Reading a minibinder interface, variant by variant

The target is a DUF1436 domain-containing protein from Burkholderiaceae.

Target sequence: MEKIDAVANAYFNKDFFYICTMSQGILDYVDPDVAPHYLESGVNDAELGEALRSALRESKCVSAEDFQNLFKSGVIQNAERERVEWAMARYGYKTKRAMYKDMRCCWIKFQGGVVEIKPTFHKSMDCYTGLSNGGPGIIHVRDAVSDAELGAALREGFGRCAGAI

Starting minibinder: KKLIFSVSLQRHATGSRDDVVREARRILRDFGPSFVEADDFEVDIDVSPDDDYTDINLRLYRK

All structures and binding effects here are computed, and only experiments could confirm them.

Problem: The binder's helical Phe31 rests against target Lys72 and Gly74. What does p.Phe31Gln do?

Solution: Predicted binding is weaker, and no reliable pose emerges. The ring probably offers a packing surface that glutamine cannot match here.

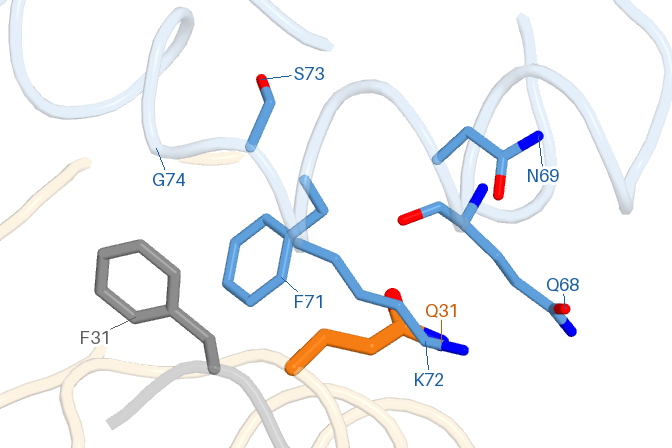
p.Phe31Gln (old side chain gray, new orange), overlaid on the parent pose near target Lys72 and Gly74 (blue). Only one of the repeated predictions is pictured each time, with dashes for its possible hydrogen bonds; a bond that most other predictions lack is treated as absent in the text.

Problem: Binder His12, in the first strand, touches target Gln24 and hydrogen-bonds to Asp28, while helical Leu28 meets target Phe71. How do p.His12Arg and p.Leu28Val fare together?

Solution: The variant ranks worse, with an uncertain pose. Shorter valine may miss Phe71, but either change could be responsible.

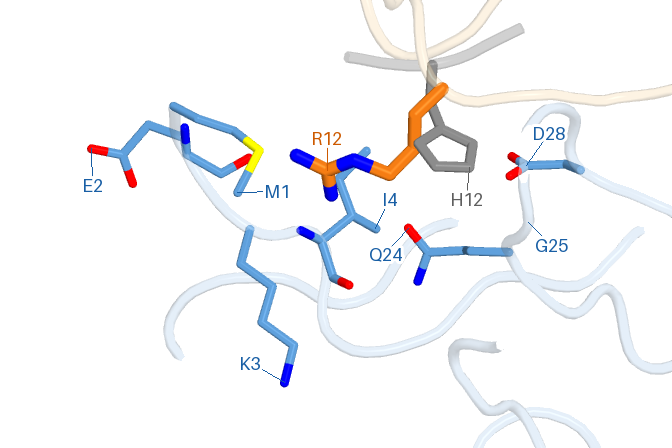
p.His12Arg overlaid on the parent pose near target Gln24 and Asp28.

Problem: Leu58, in the binder's third strand, also contacts target Phe71. What follows from p.Leu58Asn?

Solution: Predicted affinity decreases. No dependable pose is available, but a polar amide likely suits that aromatic surface poorly.

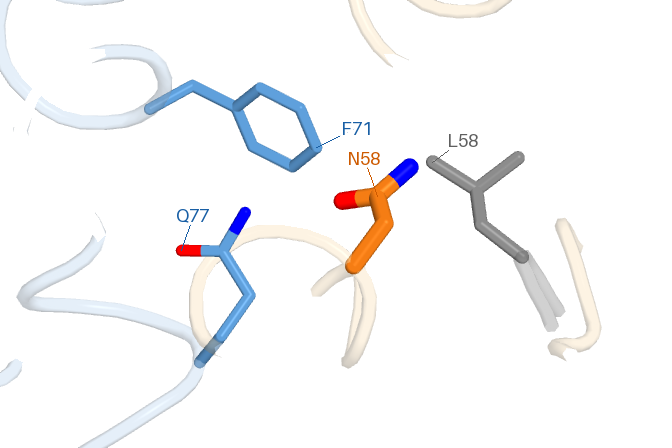
p.Leu58Asn overlaid on the parent pose near target Phe71 and Gln77.

Problem: Binder Gln10 touches target Met22 and pairs backbones with Asp28, and binder Asn57 grazes target Cys127. What about p.Gln10Met with p.Asn57Asp?

Solution: The pair is predicted to be deleterious, and its placement is uncertain. One possibility is that the new carboxylate repels target Asp126.

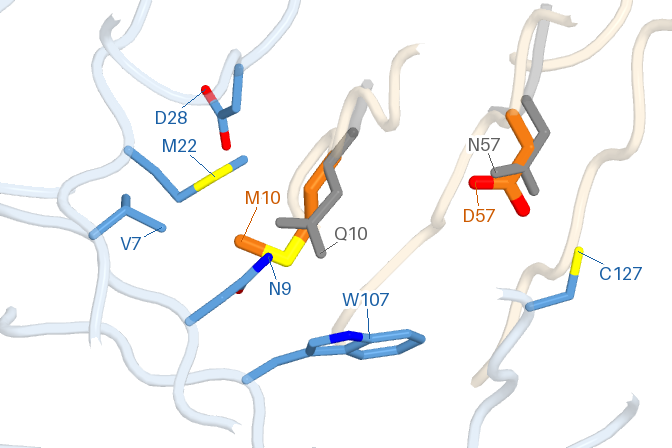
p.Gln10Met and p.Asn57Asp with target Met22, Asp28 and Cys127.

Problem: Ile27, on the binder's helix, lies against target Phe67 and Phe71. What does p.Ile27Thr do?

Solution: It ranks worse, without a trustworthy pose. Smaller, more polar threonine presumably covers these rings less well.

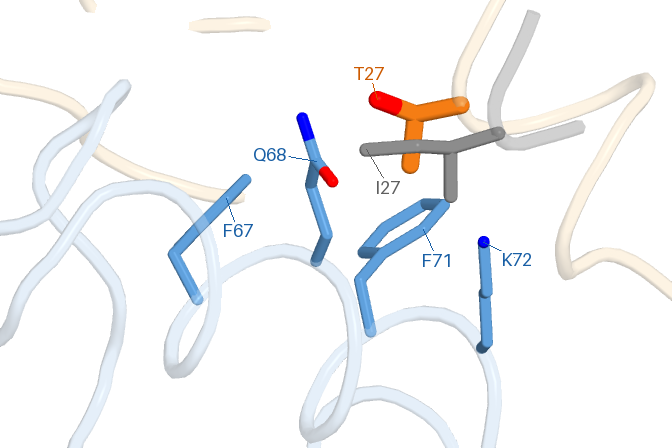
p.Ile27Thr overlaid on the parent pose near target Phe67 and Phe71.

Problem: Binder Asp55, in the third strand, touches target Trp107. What if p.Asp55Tyr accompanies p.Ile27Thr?

Solution: The combination is predicted to be neutral, so the parent sequence stays. In a shifted pose, Thr27 meets both phenylalanines, Tyr55 meets Trp107, and hydrogen bonds form to the target backbone at Asp126, Tyr128 and Gly130. Tyrosine apparently offsets the threonine's cost.

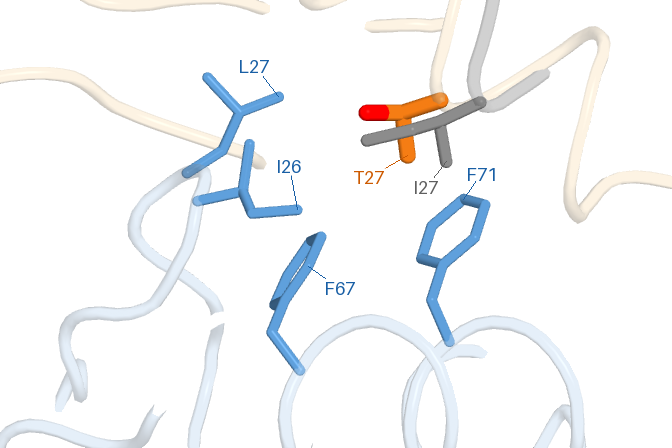
p.Ile27Thr with target Phe67 and Phe71, the old binder overlaid on the new pose.

Problem: Binder Ser8 hydrogen-bonds through its backbone to target Glu80, Ile27 meets the phenylalanines, and Asn57 grazes Cys127. How do p.Ser8Thr, p.Ile27Leu and p.Asn57Lys fare?

Solution: Predicted binding is much stronger, and this becomes the parent sequence. Thr8 adds a side-chain hydrogen bond to Glu80, Leu27 keeps both rings, and Lys57 lies against target Asp126, where positive charge should be welcome. The changes cannot be credited separately.

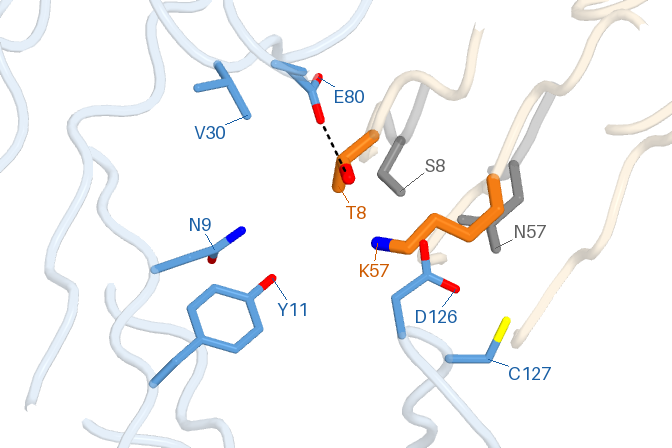
p.Ser8Thr and p.Asn57Lys with target Glu80, Asp126 and Cys127.

Problem: Tyr53, in the binder's third strand, contacts target Trp107 and Lys118. What does p.Tyr53His do?

Solution: Predicted affinity increases, and the change is kept. His53 retains only Trp107, while binder Gln10 gains packing on target Asp28 and binder Lys57 bonds to the Asp126 backbone. The smaller ring may let the strands settle better.

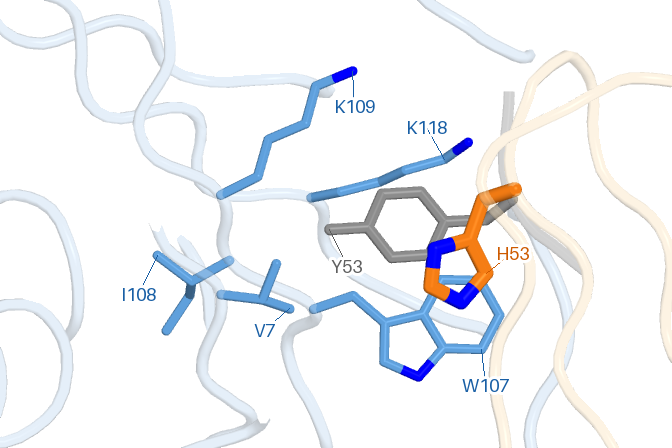
p.Tyr53His with target Trp107, Lys109 and Lys118.

Problem: Binder Phe5 touches target Gln77, and Phe31 now meets Gln68 and pairs backbones with Lys72. Second-strand Ser48 touches target Thr129 and hydrogen-bonds to Lys123 and the Tyr128 backbone. What follows from p.Phe5Ser, p.Phe31Val and p.Ser48Asn?

Solution: The variant ranks worse. Ser5 hardly reaches Gln77, Val31 trades its partners for Phe71, and Asn48 loses the Tyr128 bond. Any of these could matter.

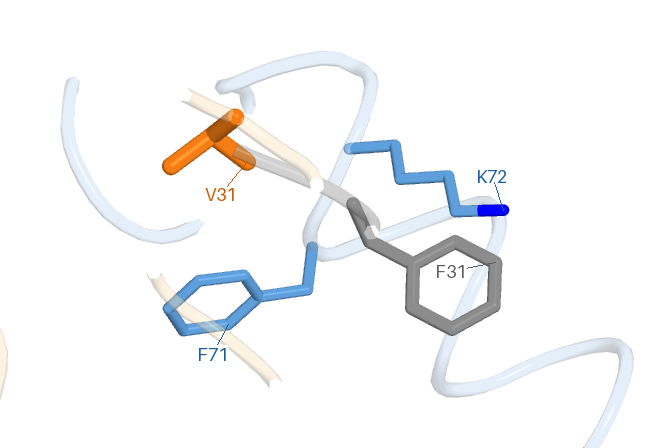
p.Phe31Val with target Phe71 and Lys72, the old binder overlaid on the new pose.

Problem: Binder Leu9 sits against target Leu27 and Tyr29, and Lys57 against Asp126. What about p.Leu9Tyr with p.Lys57Arg?

Solution: Predicted binding is weaker, despite new contacts. Tyr9 also reaches target Phe67, Phe71 and Ile76, and Arg57 forms salt bridges with Glu80 and Asp126. However, binder Leu27 loses Phe67, and Thr8 and Ser48 each lose a hydrogen bond, so the bulkier residues may displace useful neighbours.

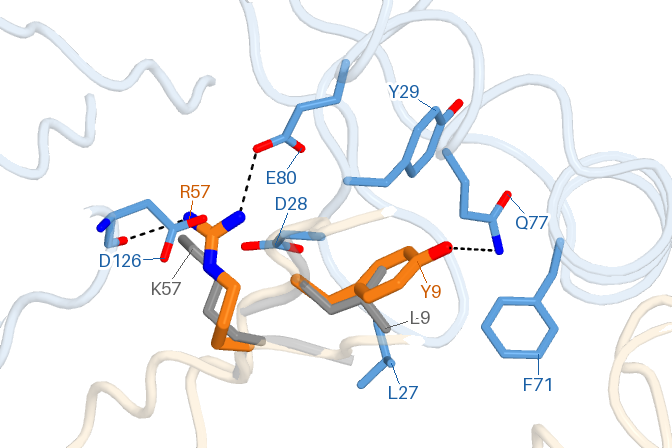
p.Leu9Tyr and p.Lys57Arg with target Leu27, Tyr29, Phe71, Glu80 and Asp126.

Problem: Binder Leu9 and Leu27 cover the target's hydrophobic side chains, while Asp46 forms a salt bridge with target Lys123. How do p.Leu9Thr, p.Leu27Asp and p.Asp46Asn fare?

Solution: Predicted affinity decreases sharply, leaving no credible pose. Placing a charge against phenylalanines is probably costly, though thinner packing and a lost charge pair may contribute.

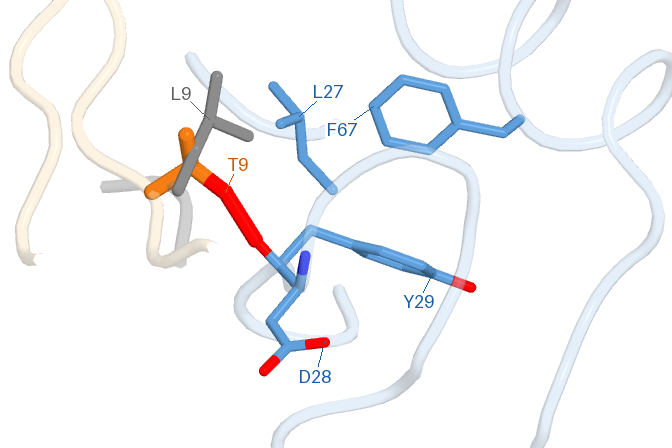
p.Leu9Thr with target Leu27, Tyr29 and Phe67.

Problem: Binder Ser48 bonds to target Lys123 and Tyr128, and loop residue Asp52 pairs with target Lys109. What do p.Ser48Gly and p.Asp52Leu do?

Solution: They rank far worse. Gly48 only brushes target Thr129, Leu52 finds no steady partner, and binder Phe31 loses its backbone bond. Removing these polar anchors likely loosens the fit.

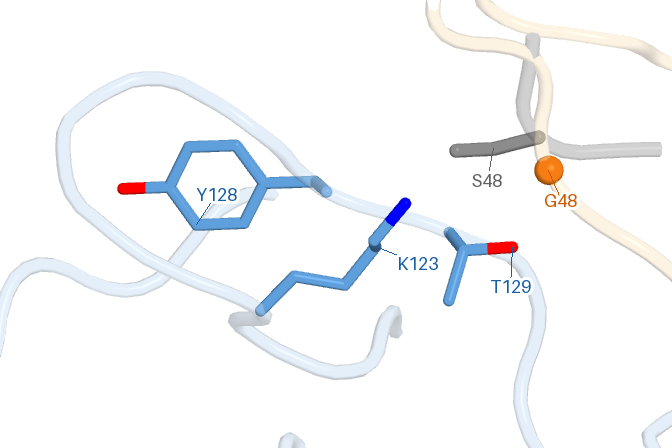
p.Ser48Gly with target Lys123, Tyr128 and Thr129.

Problem: Binder Phe5 touches target Gln77, helical Glu23 skims target Ile26 and Leu27, and Asp52 pairs with Lys109. What follows from p.Phe5Ile, p.Glu23Gln and p.Asp52Glu?

Solution: Predicted binding is much weaker. Ile5 and Gln23 keep similar contacts, but Glu52 loses the salt bridge, and binder Gln10 and Phe31 each lose an interaction. These losses do not clearly explain so large a drop.

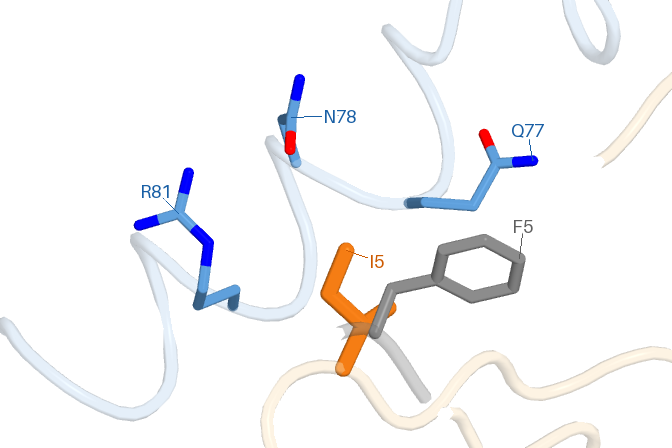
p.Phe5Ile with target Gln77, Asn78 and Arg81.

Problem: Binder His12 now touches target Ile4 and Val7 and bonds to Asp28, while Phe31 meets Gln68 and Lys72. What about p.His12Trp with p.Phe31Gln?

Solution: The pair is predicted to be beneficial and becomes the parent sequence. Trp12 gives up the Asp28 bond but extends its packing to target Trp107, Ile108, Lys109 and Lys118. Gln31 still touches Lys72, and binder Asp52 loses its Lys109 bridge. Since p.Phe31Gln alone ranks worse in the starting design, the broad indole is the likelier source of the gain.

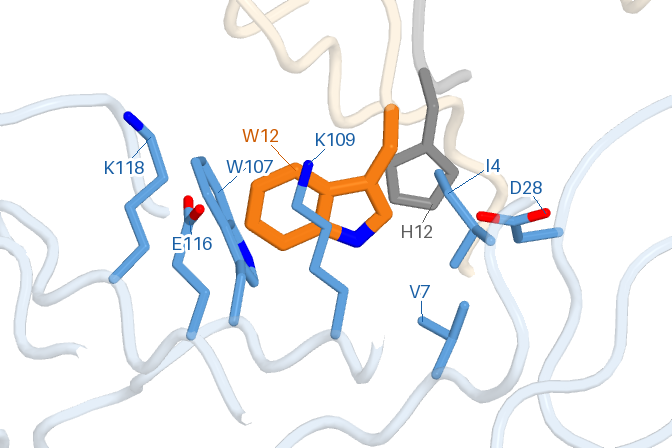
p.His12Trp with target Ile4, Val7, Trp107, Lys109 and Lys118.

Problem: Binder Trp12 spans that patch, Gln31 touches target Lys72, and Lys57 meets target Asp126. How do p.Trp12Tyr, p.Gln31Arg and p.Lys57Val fare?

Solution: The variant ranks far worse, and its pose is unreliable. A smaller ring, repulsion from Lys72 and lost attraction to Asp126 are all plausible causes.

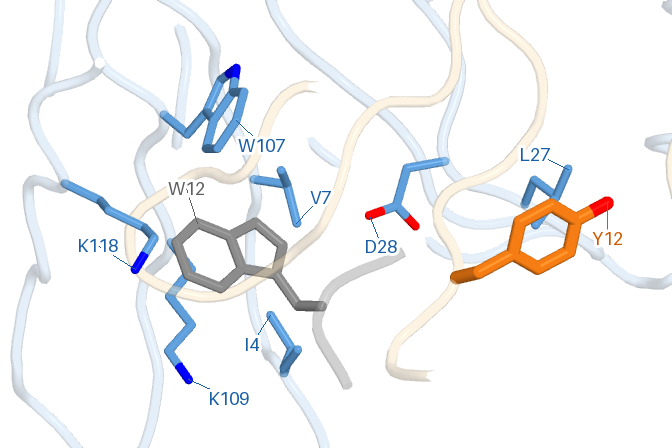
p.Trp12Tyr overlaid on the parent pose near target Ile4, Val7 and Trp107.

Problem: Binder Arg11 touches target Leu27 and bonds to the Ile26 backbone, Asp55 meets Trp107, and Lys57 meets Asp126. What do p.Arg11Ser, p.Asp55Gln and p.Lys57Val do?

Solution: Predicted affinity decreases greatly. Gln55 adds a bond to the target's Tyr128 backbone, and Val57 touches Asp126 and Cys127, but Ser11 loses the Ile26 bond and most of its packing. Losing long, positive side chains may outweigh the additions.

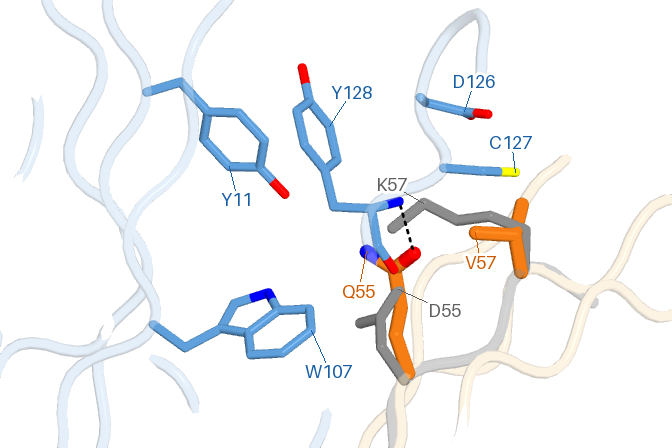
p.Asp55Gln and p.Lys57Val with target Trp107, Asp126, Cys127 and Tyr128.

The best design carries p.Ser8Thr, p.His12Trp, p.Ile27Leu, p.Phe31Gln, p.Tyr53His and p.Asn57Lys. It ranks far better than the start, with a confidently predicted interface.

Final sequence: KKLIFSVTLQRWATGSRDDVVREARRLLRDQGPSFVEADDFEVDIDVSPDDDHTDIKLRLYRK

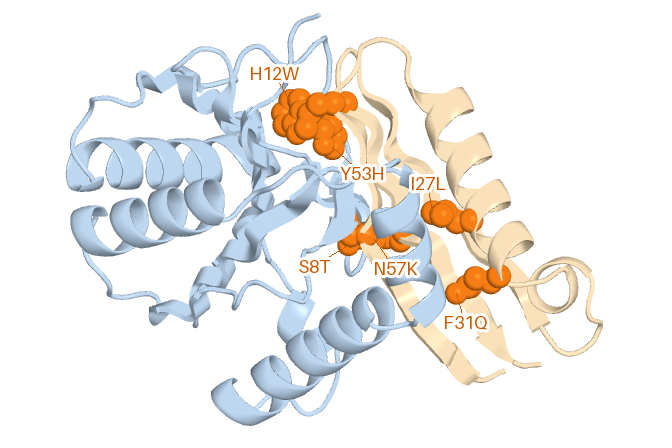
The final complex, target pale blue and binder pale orange, with changed side chains as orange spheres.

The predictions favor hydrophobic binder residues on the target's nonpolar face: Leu27 against Phe67 and Phe71, Leu58 against Phe71, and Leu9 against target Leu27 and Tyr29. Near target Trp107, they favor a broad tryptophan at binder position 12 and a compact histidine at 53.

Around these, the favored design pairs the binder's Gln10 backbone with target Asp28, and hydrogen-bonds Thr8 to Glu80, Arg11 to Ile26, and Ser48 to Lys123 and Tyr128. Binder Lys57 faces target Asp126, while binder Asp46, Asp50 and Asp52 meet target Lys123 or Lys118. Most of these preferences rest on combined changes or modelled contacts, so they remain tentative. The predictions argue against polar residues facing the phenylalanines, against stripping away the polar anchors, and against bulk that wins contacts at its neighbours' expense.